The target is [ribosomal protein bS18]-alanine N-acetyltransferase from Mycoplasmatota.

Target sequence: MIRLMTTKDIKAVVLLEEEAFSESLGYDFIEKEIKEHPFAYYYVLEENHEIKGYIGLWINDEVGQVVNFLVKKAYQRLGFGKELLTYAMGVFKEHRVGVITLEVRESNHKAISLYESFGFHQSHKRKNYYKDEDALVLLWRD

Starting nanobody, numbered sequentially along the chain: QVQLVETGGGLVQPGGSLRLSCTASGFDVEEDNMTWYRQAPGKQRELVAVIFSIGDATNYTDSVRGRFTISRDNTKNMVYLQMNSLKPEDTAVYYCNVFRSKSWGQGTQVTVSS

Predicted starting complex, target first:
């Protein structure tokens, strides 16, 4: 089940990030996103009382961004990434978003393929966006 | 390395105006969502304004909407906050930031007093 993230989810999300990346955006960062940013929409995928992934969106007028997207490694081959992105695209449509952008590591071919299957196209690169790697900017237009 | 330096604060009377500047280095402001935050004494830091990397779309916290304007100058790699119709409640240290950065500059003090 996909639902809005609440403050009760933040500890689990931090742990999920630490497992995946050995670091996290941190509790205070995520709390700020969901409590203070009216343009931020964060959703969790929860099954069997476990948070298995989440996606964070920024939406303002006709512009959308996927700003965070993570599925627990153990569940990545089970279609939860596609389920979360399907949900997010529905949210963007509901808000009448006409253009969506996101950044992804150039080396993350699996994520790039997933985004392209949803109609995202490669636009340009941002040098040194990640400390050790360039970002590929992907663009979706209605 | 990402660095953000805020300037332009000062003492102003209610109803007055100030323009804050944020000088960025280590990244291009054109490519990122840029934000202004403020922190009043004894209060938590709060969002003031955002300008999105795509389309220069903007958003504001309700208490400043219609009075403050965020903008950027990509050639100077700067972000601005034009603050009009200032109220005593706007008194705070103002910070600019880039999405995902956990580092904060020193900020710039805005004091609105009669």
């Amino acid at each position: 089940m996909i639902r809005l993230m609440t403050t009760k989810d933040i500890k689990a999300v931090v742990l999920l990030e630490e497992e995946a990346f050995s670091e996290s955006l941190g509790y205070d960062f995520i709390e700020k996103e969901i409590k203070e940013h009216p343009f931020a929409y964060y959703y969790v995928l929860e099954e069997n009382h476990e948070i298995k992934g989440y996606i964070g969106l920024w939406i303002n007028d006709e512009v959308g961004q996927v700003v965070n997207f993570l599925v627990k490694k153990a569940y990545q081959r089970l279609g939860f990434g596609k389920e979360l992105l399907t949900y997010a695209m529905g949210v963007f449509k509901e808000h009448r978003v006409g253009v969506i952008t996101l950044e992804v590591r150039e080396s993350n071919h699996k994520a790039i393929s997933l985004y392209e299957s949803f109609g995202f196209h490669q636009s340009h690169k941002r040098k040194n966006y990640y400390k050790d790697e360039d970002a590929l900017v992907l663009l979706w237009r209605d | 390395q990402v660095q953000l330096v805020e300037t332009g604060g000062g003492l102003v009377q209610p109803g007055g105006s100030l323009r804050l500047s944020c000088t960025a280095s280590g990244f291009d402001v054109e490519e990122d969502n840029m934000t202004w935050y403020r922190q009043a004494p004894g209060k938590q830091r709060e969002l003031v304004a955002v300008i999105f990397s795509i389309g220069d779309a903007t958003n504001y916290t309700d208490s400043v909407r219609g009075r403050f304007t965020i903008s950027r100058d990509n050639t100077k790699n700067m972000v601005y906050l034009q603050m009009n119709s200032l109220k005593p409640e706007d008194t705070a240290v103002y910070y600019c930031n880039v999405f995902r950065s956990k580092s904060w500059g020193q900020g710039t003090q805005v004091t609105v007093s009669s």

All structures and outcomes described here come from computation, and none has been measured in an experiment.

Round 1. What does K102L, in the binder's CDR3, do to the starting design?

Result: Predicted affinity stays about level. The lysine lies against target L25 and hydrogen-bonds to the backbone of S24 and L25 in a target loop. Leucine cannot make those bonds and leans on target F29 instead, apparently an even trade. The starting sequence remains the working design.

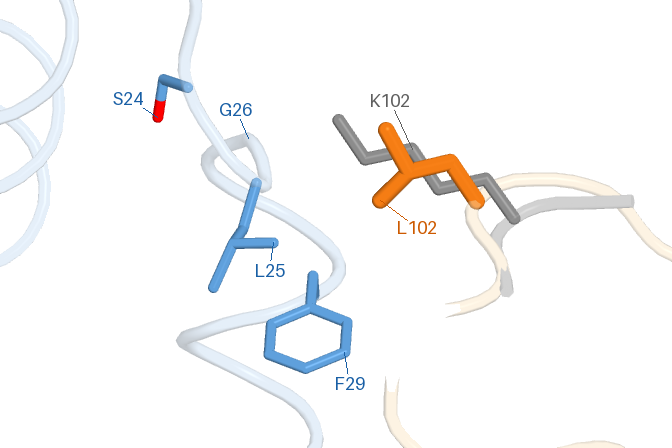
K102L near target S24, L25 and F29, with the old side chain gray, the new one orange and target residues blue. Throughout, dashed lines are the polar contacts of just the one model drawn; the text follows the consensus of the predictions, so the two can differ.

Round 2. How does the binder fare with F52H in CDR2?

Result: Computed binding goes down. The phenylalanine rests against target F39, W58 and N60, and a more polar ring may suit that largely aromatic patch poorly. The variant cannot be placed reliably, so this explanation is tentative. F52 stays.

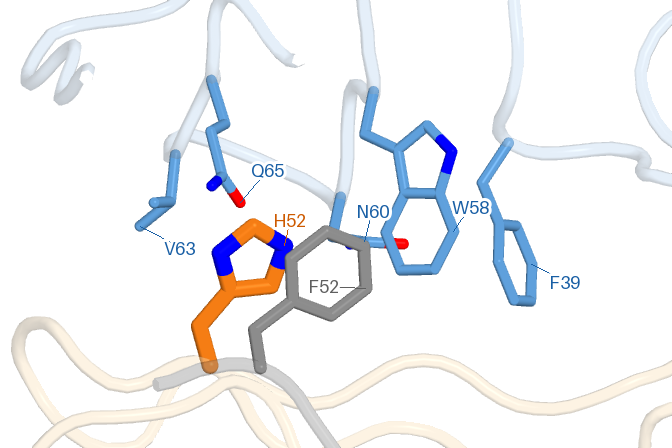
F52H with target F39, W58 and N60.

Round 3. What follows from N33T in the binder's CDR1?

Result: Predicted affinity falls. The asparagine both touches target W58 and hydrogen-bonds to target Q65. Threonine is polar too, but its shorter, branched side chain may be unable to do both jobs. Its position is uncertain, and N33 is retained.

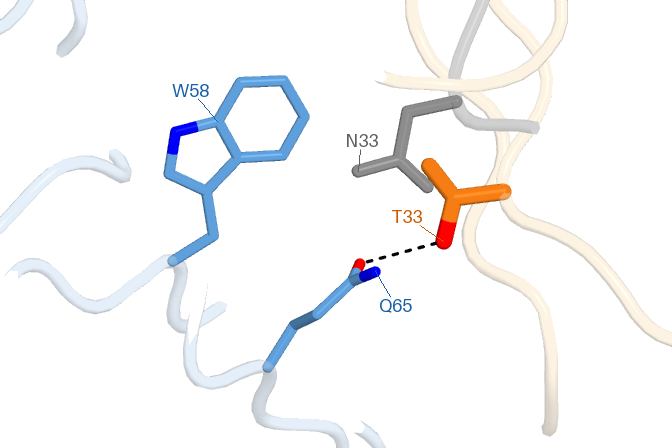
N33T beside target W58 and Q65.

Round 4. What is the effect of I54V in the binder's CDR2?

Result: Computed binding hardly moves. Isoleucine covers V63, V99 and T101 on the target's strands. Valine, one carbon smaller, loses V99 but holds the other two, which seems to be enough. The working design keeps I54.

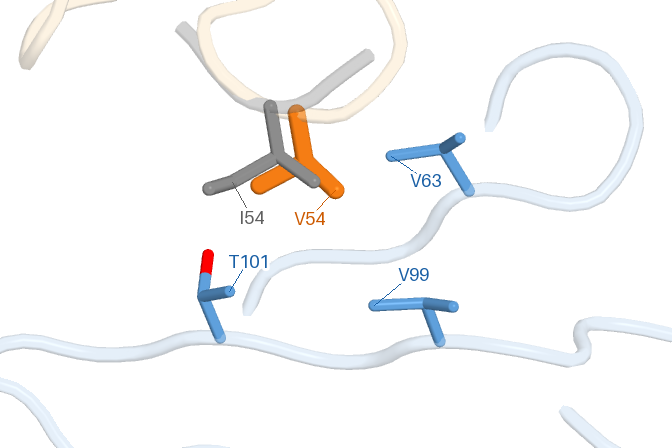
I54V with target V63, V99 and T101.

Round 5. What happens with D32W in the binder's CDR1?

Result: Predicted affinity is essentially unchanged. The aspartate's salt bridge to target R126 gives way to tryptophan packing on target Y129, and binder A57 meets target V63. The new packing may offset the lost charge pair. The substitution is not kept.

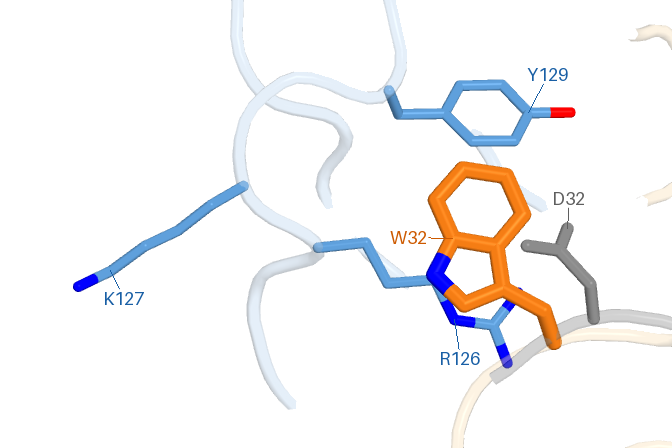
D32W near target R126 and Y129.

Round 6. How does F52V, in the binder's CDR2, compare with the working design?

Result: Predicted affinity rises. Valine gives up the ring's contacts with target F39 and W58, keeps N60 and adds Q65. Binder T58 loses a backbone hydrogen bond to target N60, but binder V50 now reaches target W58, binder L47 meets target P38, and binder R45 forms a salt bridge with target E36. A compact nonpolar residue may let the surrounding surface settle better than either ring does. F52V joins the working design.

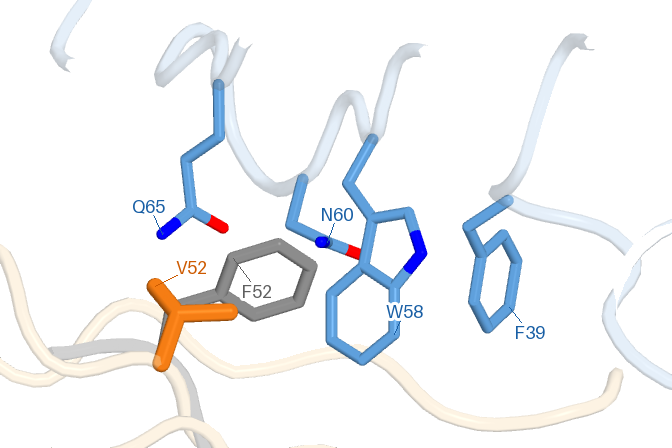
F52V among target F39, W58, N60 and Q65.

Round 7. With V52 in place, what does I54T do in the binder's CDR2?

Result: Computed binding goes down sharply, and no dependable binding arrangement emerges. Isoleucine in this design sits against target V63 and T101. Threonine resembles the valine tolerated earlier, with a hydroxyl replacing a methyl, so the loop may be left with too little nonpolar surface. I54 stays.

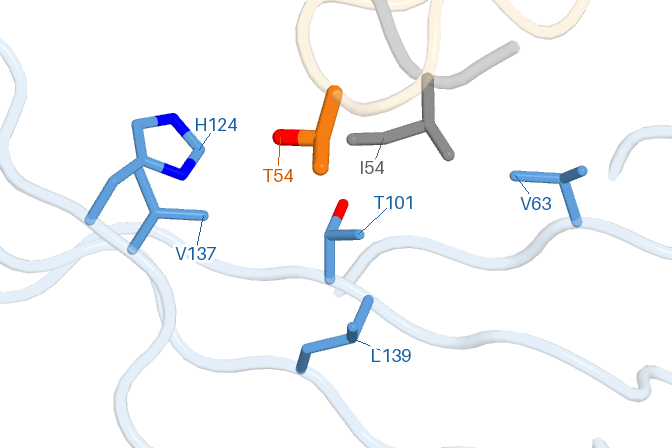
I54T with target V63 and T101.

Round 8. What comes of I54Q at the same binder position?

Result: Predicted affinity falls steeply. Glutamine would bring a flexible, polar amide to where isoleucine covers target V63 and T101. The structure is too uncertain to confirm it, but this loop again seems to miss a hydrophobic contact. The substitution is dropped.

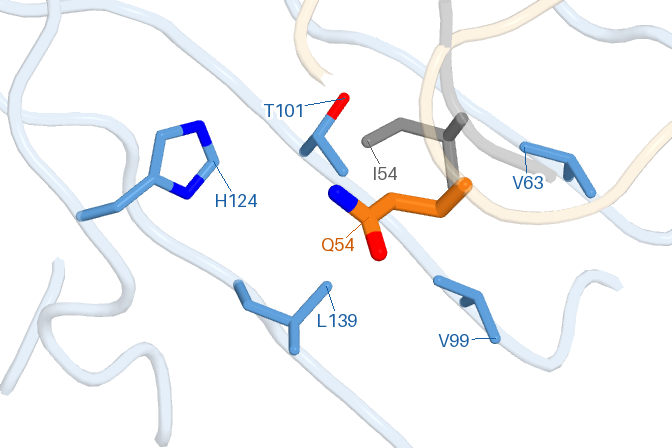
I54Q near target V63, V99 and T101.

Round 9. How does the design respond to F99L in the binder's CDR3?

Result: There is a large fall in predicted affinity. The phenylalanine nestles among target F29, W58 and V67, between a helix and the strands. Leucine is hydrophobic but lacks the broad, flat ring that probably fits this space. The variant has no trustworthy placement, and F99 remains.

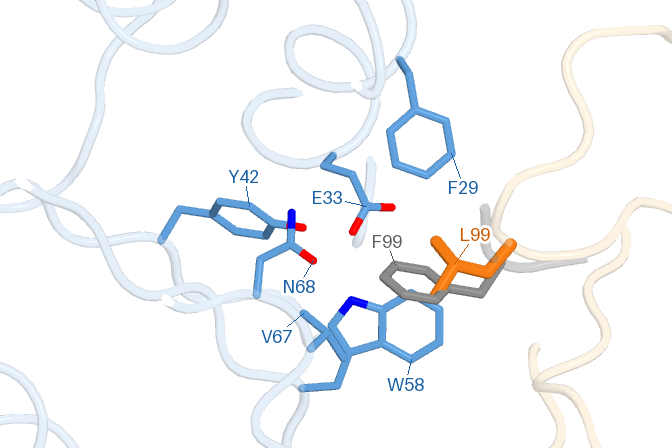
F99L with target F29, W58 and V67.

Round 10. What does N33H in the binder's CDR1 bring?

Result: Computed binding goes far down, leaving the geometry of the complex in doubt. Histidine can form hydrogen bonds, but its ring may not fit where asparagine meets target W58 and Q65. Together with round 3, this suggests that shape matters here as well as polarity. N33 is kept.

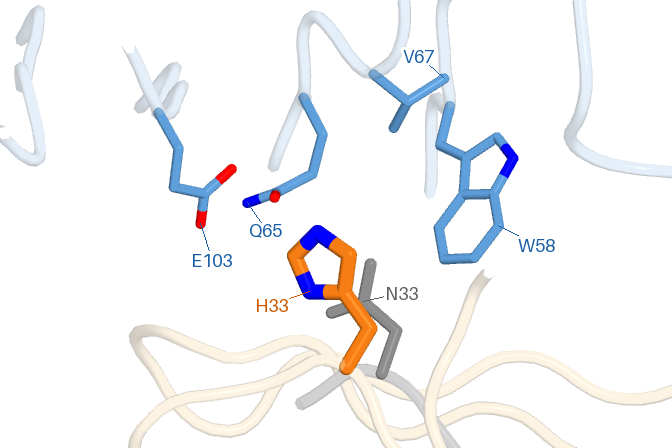
N33H near target W58 and Q65.

Round 11. Where does I54F, in the binder's CDR2, leave the design?

Result: Predicted affinity is about the same. The ring keeps target V63 and T101 and extends to V99 and L139. Elsewhere, binder Y37 gains packing on target H37, while binder N59 loses packing on target N60 and binder N97 loses a hydrogen bond to target K32. The site appears to accept several hydrophobic sizes without rewarding bulk. I54 stays.

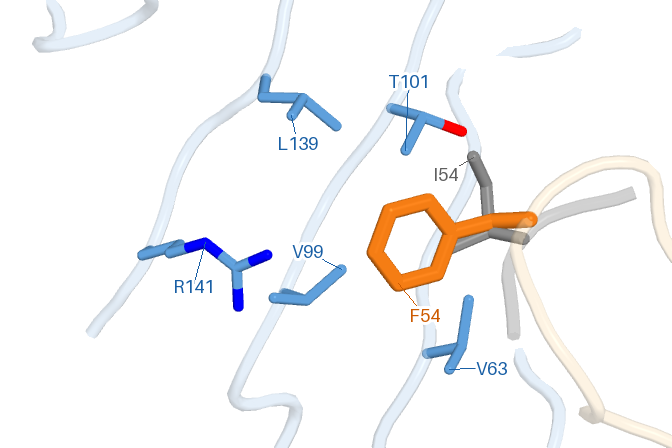
I54F with target V63, V99, T101 and L139.

Round 12. What is the outcome of F99E in the binder's CDR3?

Result: Predicted affinity falls a long way. Glutamate removes the ring from target F29, W58 and V67 and would put a negative charge near target E33. Both changes are plausibly costly, though the variant cannot be positioned with confidence. It is set aside.

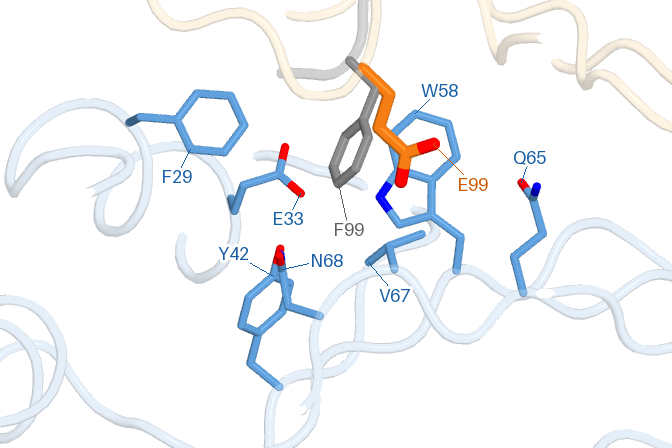
F99E among target F29, E33, W58 and V67.

Round 13. How does S101Q in the binder's CDR3 turn out?

Result: Computed binding goes down. Serine only grazes target F29, and glutamine finds no lasting partner. Three contacts disappear elsewhere: binder R45 with target E36, binder L47 with target P38, and binder N97 with target K32. The local contacts do not explain these losses. S101 is retained.

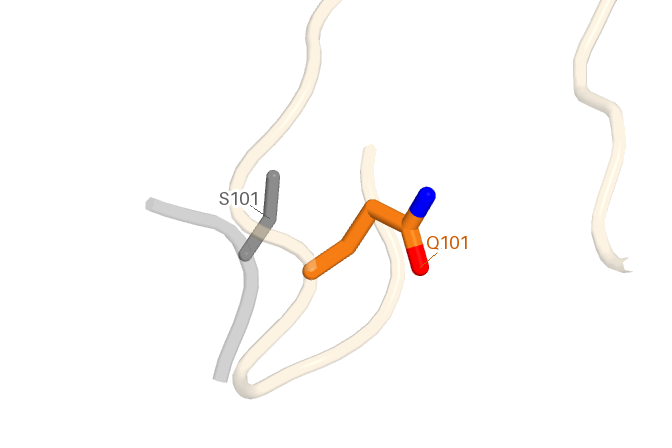
S101Q, with no target residue close enough to be drawn.

Round 14. What does G55L do in the binder's CDR2?

Result: Computed binding goes up. Glycine has no steady contact with the target, whereas leucine brushes target V63 and V99. Binder N97 loses its hydrogen bond to target K32. Such light contact hardly explains the gain, though leucine may add nonpolar cover or restrict a flexible loop. G55L is carried forward with F52V.

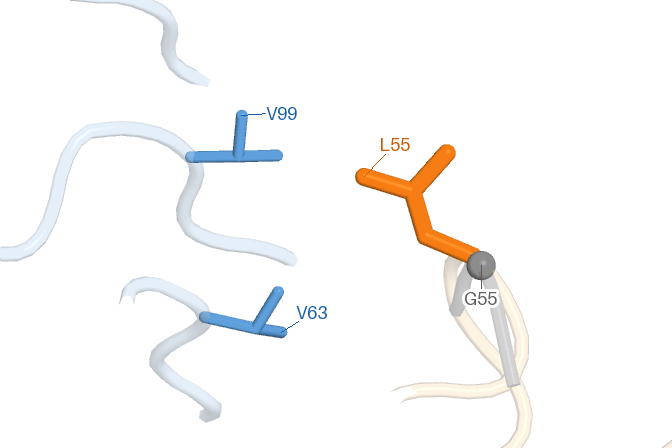
G55L beside target V63 and V99.

Round 15. What happens when the binder's CDR3 takes F99Y?

Result: Predicted affinity falls. Tyrosine preserves the packing on target F29, E33, W58 and V67 and adds hydrogen bonds to target E33, Y42 and N68. Binder Y37, S53 and L55 also gain contacts. However, binder R45 loses its salt bridge to target E36, and binder N59 and W104 lose packing on target N60 and K32, respectively. The new bonds may not repay the cost of burying a hydroxyl and shifting the interface. F99 stays.

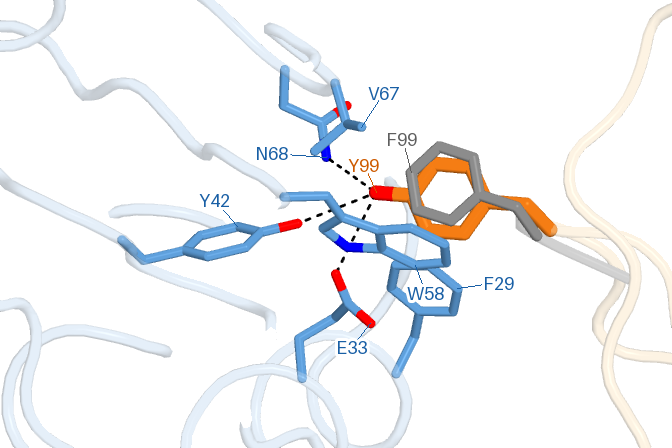
F99Y with target F29, E33, Y42, W58 and N68.

Round 16. With V52 and L55 in place, what does I54T do in the binder's CDR2?

Result: Predicted affinity rises. Threonine keeps target T101, leaves target V63 and hydrogen-bonds to target R126, which loses its salt bridge with binder E31. Binder L55 now packs on target V63, V99 and T101. The only sequence difference from round 7 is L55, which seems to take over the hydrophobic role and free position 54 for a polar contact. I54T enters the working design.

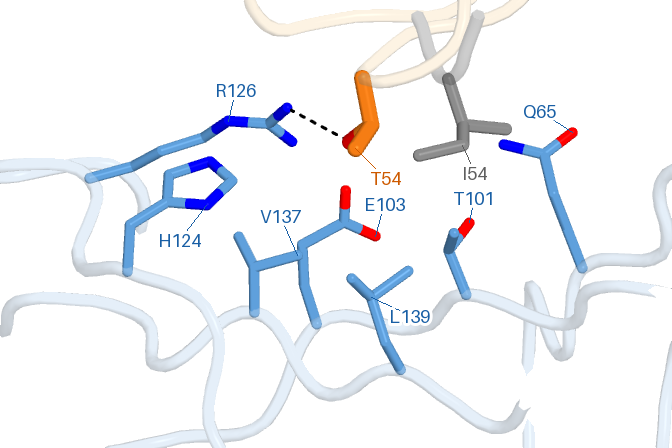
I54T with target T101 and R126.

The best design overall combines F52V, I54T and G55L, all in the binder's CDR2. Its predicted affinity is far above that of the starting nanobody, and its interface is modelled with confidence.

Final sequence: QVQLVETGGGLVQPGGSLRLSCTASGFDVEEDNMTWYRQAPGKQRELVAVIVSTLDATNYTDSVRGRFTISRDNTKNMVYLQMNSLKPEDTAVYYCNVFRSKSWGQGTQVTVSS

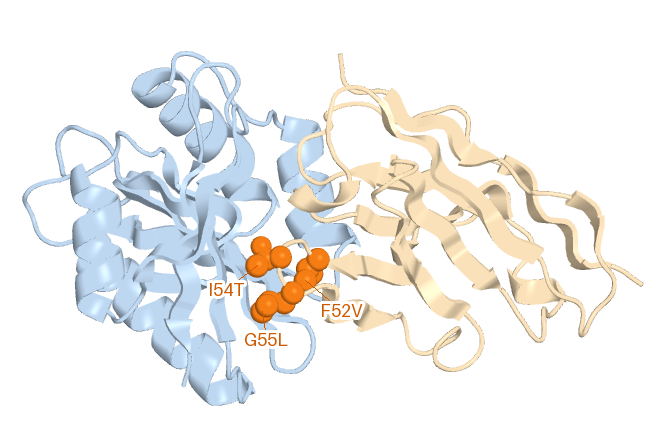
The whole final complex, with the target pale blue, the binder pale orange and the side chains that differ from the start as orange spheres.

The predictions favor a binder that covers target W58 and its neighbors with closely fitting side chains. They prefer phenylalanine at binder position 99, against target F29, W58 and V67, and asparagine at binder position 33, touching target W58 and bonding to Q65. At binder position 52, a small nonpolar valine does better than phenylalanine or histidine.

The target patch of V63, V99 and T101 appears to need a hydrophobic partner in CDR2. Valine, isoleucine or phenylalanine at binder position 54 can serve, but the favored arrangement uses leucine at 55 and lets threonine at 54 bond to target R126. The binder's framework also contributes in the model, with R45 pairing with target E36, L47 lying on the target loop from H37 to F39, and Y37 and W104 resting on target K32. Binder positions 32 and 102 each tolerate the nonpolar replacement tried, without predicted benefit.

The predictions argue against leucine, glutamate or tyrosine at binder position 99, threonine or histidine at 33, histidine at 52 and glutamine at 101. They also disfavor a polar residue at 54 while 55 is still glycine, so a substitution in this loop is best judged together with its neighbors.